Target, an SMI1/KNR4 family protein from Brevundimonas: MNLLSSLAAALIVGMTAPSPVEAASCEVAMKNDPAAWLGALSQRWSHEAYPPVEVRPVALERAEKALAYTYPGSYRSAVLTIGLPRPTVELWDAIDDRSDLPHLGDFLTPDEAVEATRDWRPLGYPDDLAPFATDSSGNLLSFRMKDRSDAVYIWDHDLGTVEQVAPSFAALLEAYCRLPESAG

Starting design, a 94-residue minibinder: GIDEELEELKKLLAAALAENIPDEDVRNKIIDLYDEYVESGADPKYMKEMFRTVLKWGEANGDPEAVDNLKAFLNKLYGAVRALIQEKRALEAQ

A model of the two together, with the target as the first chain:
Amino acid sequence: MNLLSSLAAALIVGMTAPSPVEAASCEVAMKNDPAAWLGALSQRWSHEAYPPVEVRPVALERAEKALAYTYPGSYRSAVLTIGLPRPTVELWDAIDDRSDLPHLGDFLTPDEAVEATRDWRPLGYPDDLAPFATDSSGNLLSFRMKDRSDAVYIWDHDLGTVEQVAPSFAALLEAYCRLPESAG
Amino acid sequence: GIDEELEELKKLLAAALAENIPDEDVRNKIIDLYDEYVESGADPKYMKEMFRTVLKWGEANGDPEAVDNLKAFLNKLYGAVRALIQEKRALEAQ
């Protein structure tokens, strides 16, 4: 198991002797390019032994059918290109230094998004939201199904509130990508 | 009763941990956090610390599949416990 994950990471990252992850990518403006931001986030805030989880088109299409919802093109293009990064403890610590950002515990796979919707709707998750990430405290980062935009909302399971936390998926990713490392 | 259901969820958590984390000290820490989570009335800081403990263990041990499995389990556990705590609060308000 670990050997396959290590080989996959090596094939994705190491084929061309990649540049150091001090990755100017998070430090350069990548206006309205969610795939670039997700890739930069992955390079800076993921462990190399933990490659992004692959998102296959058929899995995303199956989830969209189950949810009766088509995810924004920005989200679809980013996750189909990059996959779903696995946030590190370092990113968690960097977010914890802030009061103005939702915590990013993990991105949900398409199947996990369907399961989370099924599990949480009876417990108050609004029927006009579709999730894509969790803050690992029971809250769901979501798109609003009726919106034409890709603004990001968080549903707070305890308060029952929905609040916009970013004007777009790219803006959310940029905010996480550019976080300073925690002072420790 | 509700307390019995919360204890059954604890047993399921212990089983999921045993399947994925060989380190008994790490497993026991997560179980203690579950007890604090229930005792606190589902204070989200304890669930977040359960996830953080799983994540820290996984980064030290390089087992992304075990971490993915436990994250999925904890996400389901959260919903189940929240429902029971809400029911318990409603009964105590009567």

The site on the target combines exposed aromatic rings (Y50, W92, W120), polar loop residues (S136, S137, H157) and many acidic side chains. The binder's third helix lays F51 and L55 against target W92, while its K48 and R52 pair with target D96 and D93. Its fourth helix runs from target Y50 to W120 and H157, forming salt bridges with target R86, D106, E115 and D119.

All structures and binding outcomes here are computed predictions, not measurements. Each mutant is made from, and compared with, the best design so far, called the working design.

## Mutant 1: F51R

F51R comes out far ahead in the prediction. The phenylalanine rests against target W92 and S136. Arginine keeps the W92 contact and hydrogen-bonds to the backbone of target S136 and S137, while binder P44 and M47 also engage S137. Its long stem and polar tip probably suit this boundary between an aromatic ring and a polar loop. F51R enters the working design.

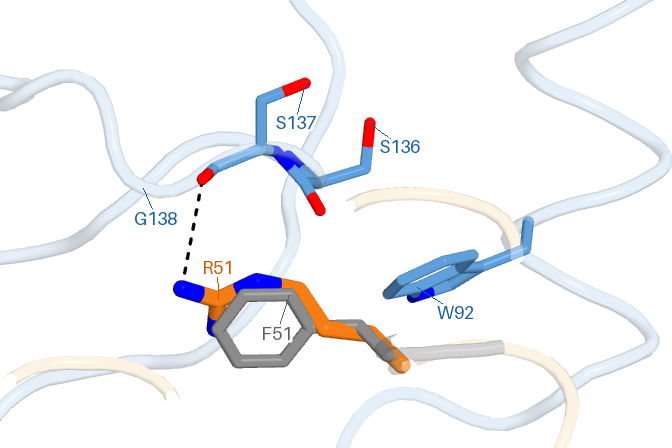
F51R, with the old side chain in gray, the new one in orange, and target W92, S136, S137 and G138 in blue. Throughout, dashed lines are the polar contacts of just the one model drawn; a bond that most other predictions lack is treated as absent in the text.

## Mutant 2: K56E

K56E leaves predicted binding about the same and is not kept. Lysine and glutamate both only graze target V89, which may explain why reversing the charge matters so little.

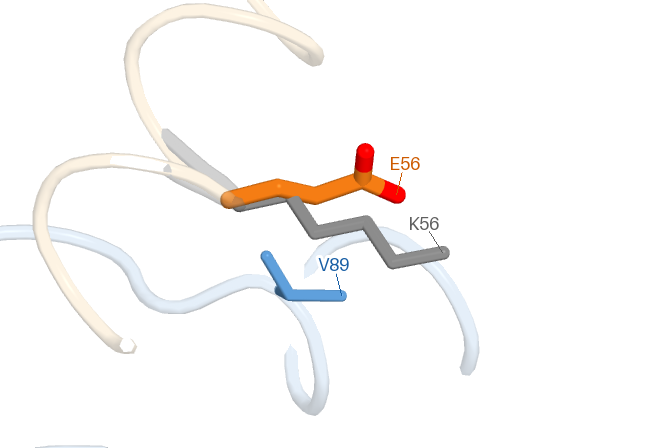
K56E beside target V89.

## Mutant 3: G58Q and D63S

Together, G58Q and D63S make a poorer predicted binder and are dropped. Position 58 keeps its backbone hydrogen bond to target Y50, and position 63 remains at that residue's fringe. Binder E59 loses a backbone hydrogen bond to target H47, but other contacts form, leaving no clear cause.

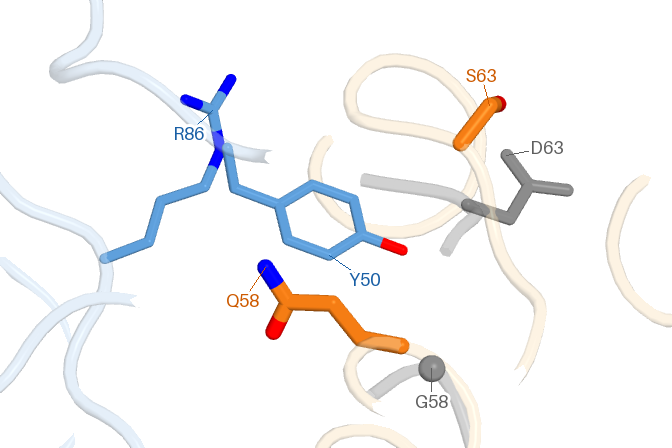
G58Q and D63S with target Y50 and R86.

## Mutant 4: N20F and N69D

With N20F and N69D, the design is far less likely to bind, by the model. Neither position has a lasting target contact before or after, yet binder P44, M47 and R51 lose interactions with target S136 and S137. An indirect effect on the binder's fold is possible. Both asparagines stay.

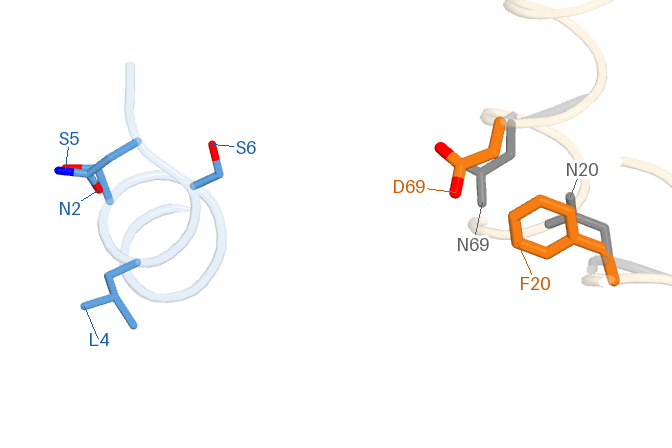
N20F and N69D, shown with target N2, L4, S5 and S6.

## Mutant 5: K48R and F73Y

The predicted effect of K48R with F73Y is strongly negative. Arginine preserves lysine's salt bridge to target D96, adds contact with W92 and hydrogen-bonds to H103, while position 73 stays off the interface. Neighbouring binder residues lose contacts with target S136 and S137, but neither mutation can be blamed alone. Both are discarded.

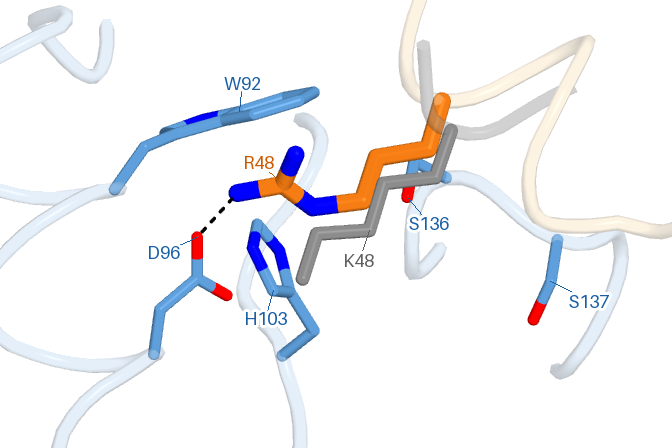
K48R among target W92, D96, H103, S136 and S137.

## Mutant 6: G62V

G62V comes out level in the prediction. Like glycine, valine in this binder loop only brushes target A49 and Y50, so the added bulk seems to find room but little to grip. The working design is unchanged.

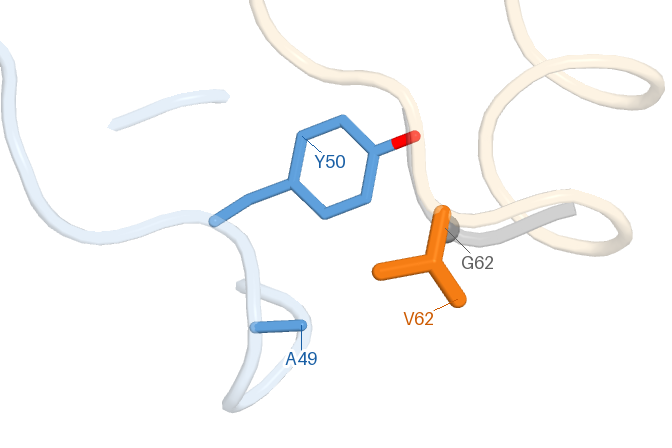
G62V next to target A49 and Y50.

## Mutant 7: E59D

The E59D mutant is predicted to bind about as tightly as the working design. The shorter aspartate gives up glutamate's packing against target H47, Y50, T88 and V89. It retains the hydrogen bond to the V89 backbone and still lies near the like charge of target E90. The packing thus appears dispensable, though E59 stays.

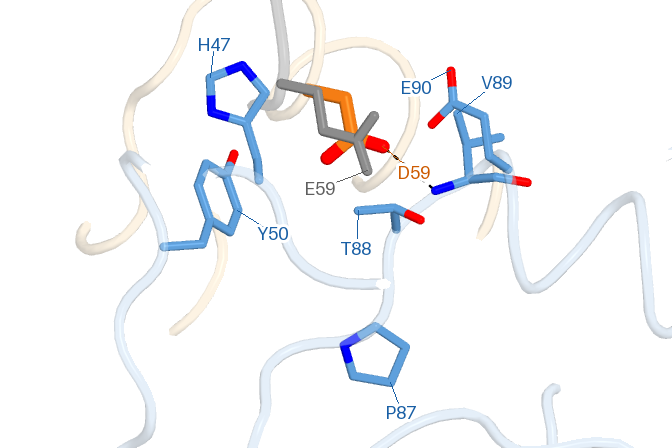
E59D with target H47, Y50, T88, V89 and E90.

## Mutant 8: P44N

P44N has an essentially neutral predicted effect and is not adopted. Proline's backbone hydrogen bond to target S137 gives way to simple packing by asparagine. Binder R51 also loses its hydrogen bond to target S136, suggesting that this bond is not essential.

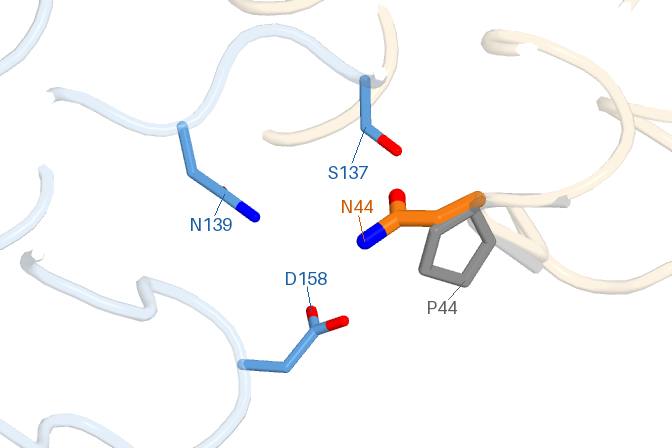
P44N near target S137, N139 and D158.

## Mutant 9: L55F

L55F falls far behind in the prediction. Leucine nestles among target T88, V89 and W92, whereas phenylalanine holds only W92, and binder P44 and M47 lose contacts with target S137. The larger, rigid ring probably fits this hydrophobic patch badly and shifts the helix. L55 is retained.

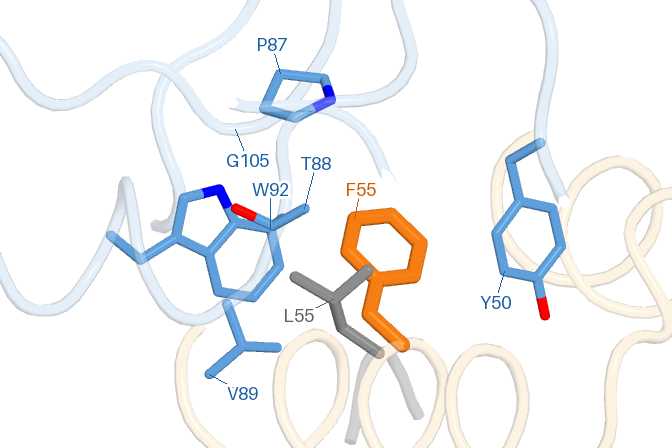
L55F with target T88, V89, W92 and surrounding residues.

## Mutant 10: R51F and L55M

Combining R51F with L55M gives a much poorer predicted binder, which is set aside. Methionine reaches the same target residues as leucine, but phenylalanine cannot make arginine's hydrogen bonds to the backbone of target S136 and S137. Mutant 1 points to the reversion as the likely cause; the effect of L55M alone is unknown.

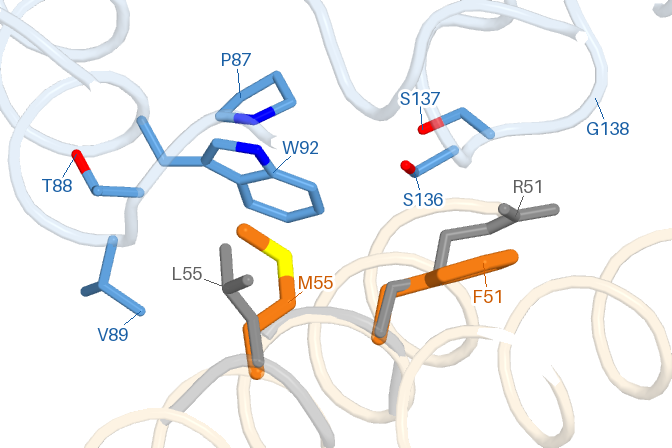
R51F and L55M with target T88, V89, W92, S136 and S137.

## Mutant 11: G79V and R82V

The mutant carrying G79V and R82V is predicted to bind more tightly. Where glycine scarcely reached the target, V79 sits against D119 and W120. V82 gives up arginine's salt bridge to target D158 but contacts W120 as well as H157. Covering the tryptophan with compact nonpolar groups plausibly outweighs the lost charge pair, although the two contributions cannot be separated. Both mutations join F51R in the working design.

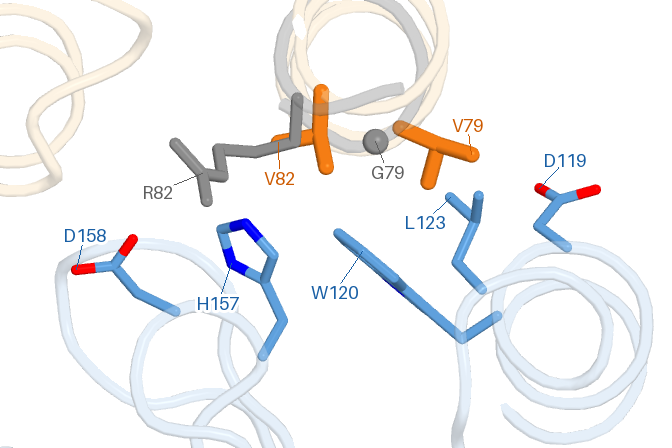
G79V and R82V with target D119, W120, L123, H157 and D158.

## Mutant 12: V79K

By the model, V79K makes binding far less likely. Lysine still lies against target D119 and W120 and adds a salt bridge to D119, but binder K76 loses its own bridge to that aspartate. The new charge may merely compete for an occupied partner while making the cover over W120 more polar. V79 stays.

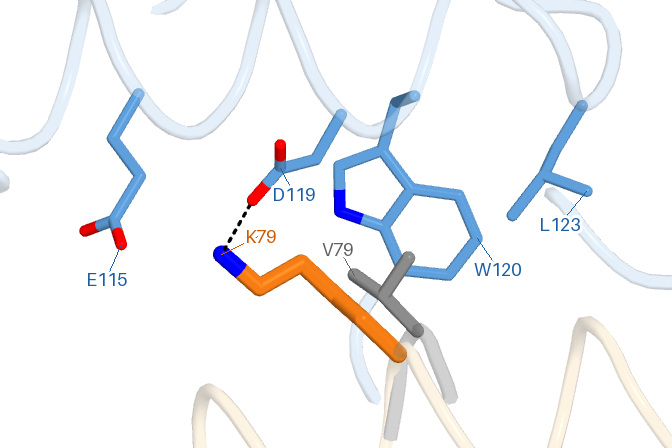
V79K with target E115, D119, W120 and L123.

## Mutant 13: M47K and K71Y

M47K with K71Y makes little difference to predicted binding, and neither is kept. K47 preserves methionine's contact with target S137, adding hydrogen bonds to S137 and H157 and a salt bridge to D158. Y71 lies against target R86 and D106 but forfeits lysine's bridge to D106, and binder Y78 loses contacts too. Gains and losses may cancel.

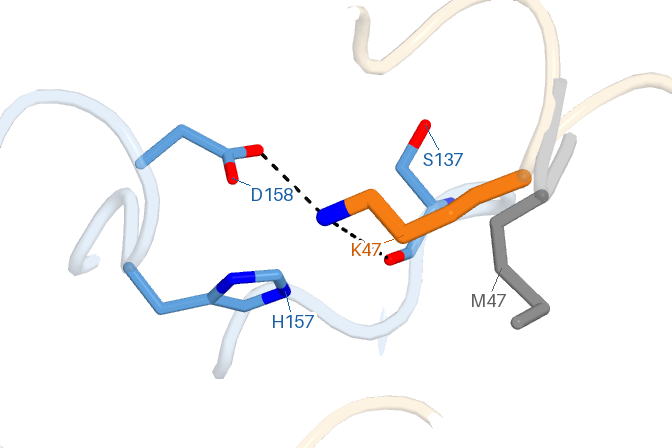
M47K beside target S137, H157 and D158.

## Mutant 14: V79I and A83L

V79I and A83L together come out behind in the prediction and are dropped. Position 79 still meets target D119 and W120, and position 83 still meets L123. These unchanged contacts do not explain the decline, though crowding by the larger side chains is possible.

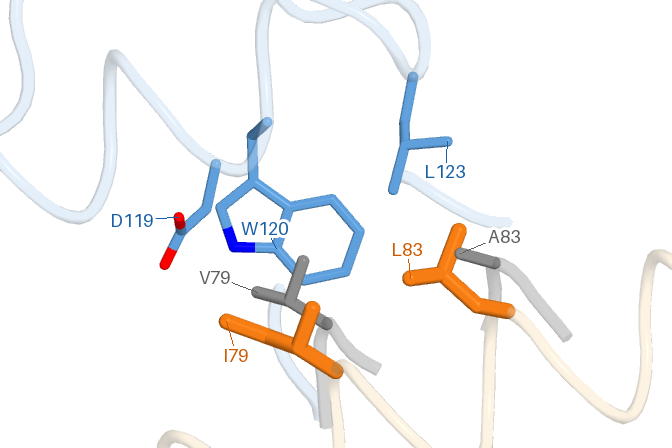
V79I and A83L with target D119, W120 and L123.

## Mutant 15: R51M and E59L

With R51M and E59L, the design is predicted to bind more weakly. Methionine keeps arginine's contact with target W92 but lacks its charge. Leucine avoids glutamate's like-charge approach to target E90, yet loses contact with T88 and V89, including the hydrogen bond to the V89 backbone. Either lost polar group could matter, and both are retained in the working design.

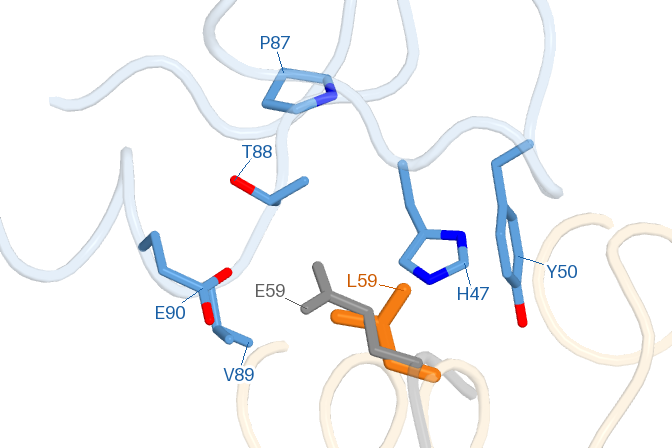
E59L with target H47, Y50, T88, V89 and E90.

## Mutant 16: N75V and V79F

N75V plus V79F has a negative predicted effect and is not carried forward. Position 75 loses its marginal contact with target L108. Phenylalanine extends past target D119 and W120 to L123, while binder A83 loses L123 and binder Y78 loses target H157. The ring may displace its neighbours, though N75V could also contribute.

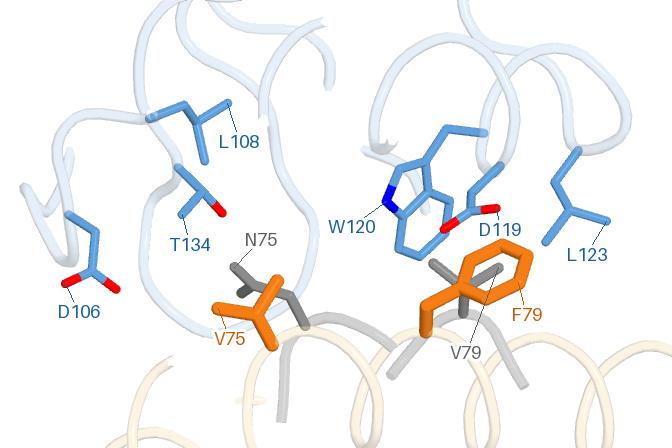
N75V and V79F with target L108, D119, W120 and L123.

## Mutant 17: Y78Q

Y78Q yields a better predicted binder. Tyrosine lies against target W120, S137, G138 and H157 and hydrogen-bonds to N139 and H157. Glutamine keeps the W120 contact and the H157 bond and adds a bond to the S137 backbone, while binder P44 settles against target H157 and D158. A slimmer, flexible polar group may let these loops seat more closely. Y78Q joins the working design.

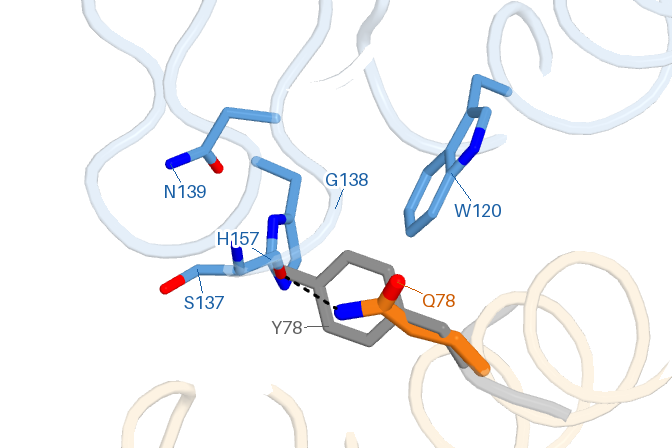
Y78Q among target W120, S137, G138, N139 and H157.

## Mutant 18: D63A

D63A is about as likely to bind as the working design, by the model, and is not kept. Position 63 loses its backbone hydrogen bond to target Y50, but binder E59 gains one, perhaps compensating.

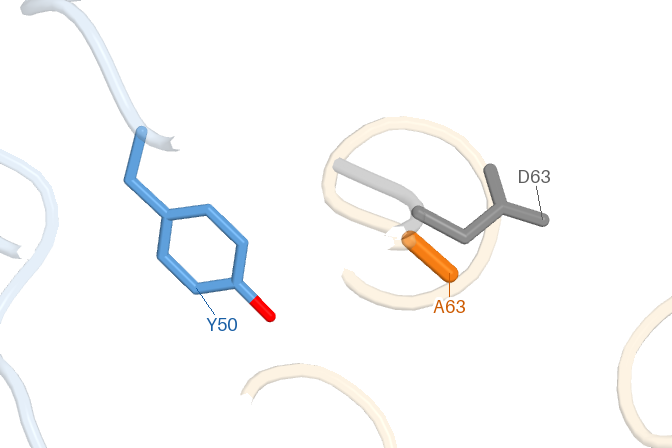
D63A beside target Y50.

## What the target wants

The best design overall carries F51R, Y78Q, G79V and R82V: GIDEELEELKKLLAAALAENIPDEDVRNKIIDLYDEYVESGADPKYMKEMRRTVLKWGEANGDPEAVDNLKAFLNKLQVAVVALIQEKRALEAQ

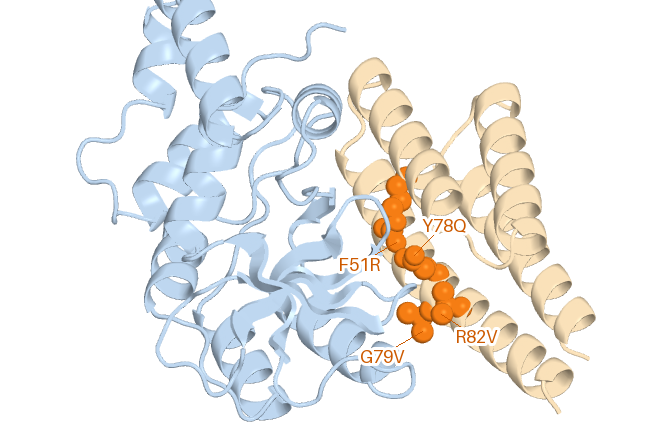
The final complex, with the target in pale blue, the binder in pale orange and side chains that differ from the start as orange spheres.

This design comes out far ahead of the start in the prediction, with a confidently modelled interface organized around two target tryptophans. At target W92, the predictions favor leucine at binder position 55 and arginine at 51, with phenylalanine much poorer at either. Arginine's hydrogen bonds to the target loop are absent from the final model, so its advantage may also reflect shape or positive charge near an acidic surface. At target W120 and H157, the predictions favor compact valines at binder positions 79 and 82, tested as a pair, and a hydrogen-bonding glutamine at 78.

Around these patches, binder K48, R52, K71 and K76 pair with target acids, D68 pairs with target R86, and E59 hydrogen-bonds to the backbone of target V89. The single mutations tried at binder positions 44, 56, 59, 62 and 63 make little predicted difference. The predictions disfavor lysine at 79 and the combinations that enlarge that position. Overall, they favor nonpolar side chains sized to fit, with polar groups facing the target's loops, over extra bulk.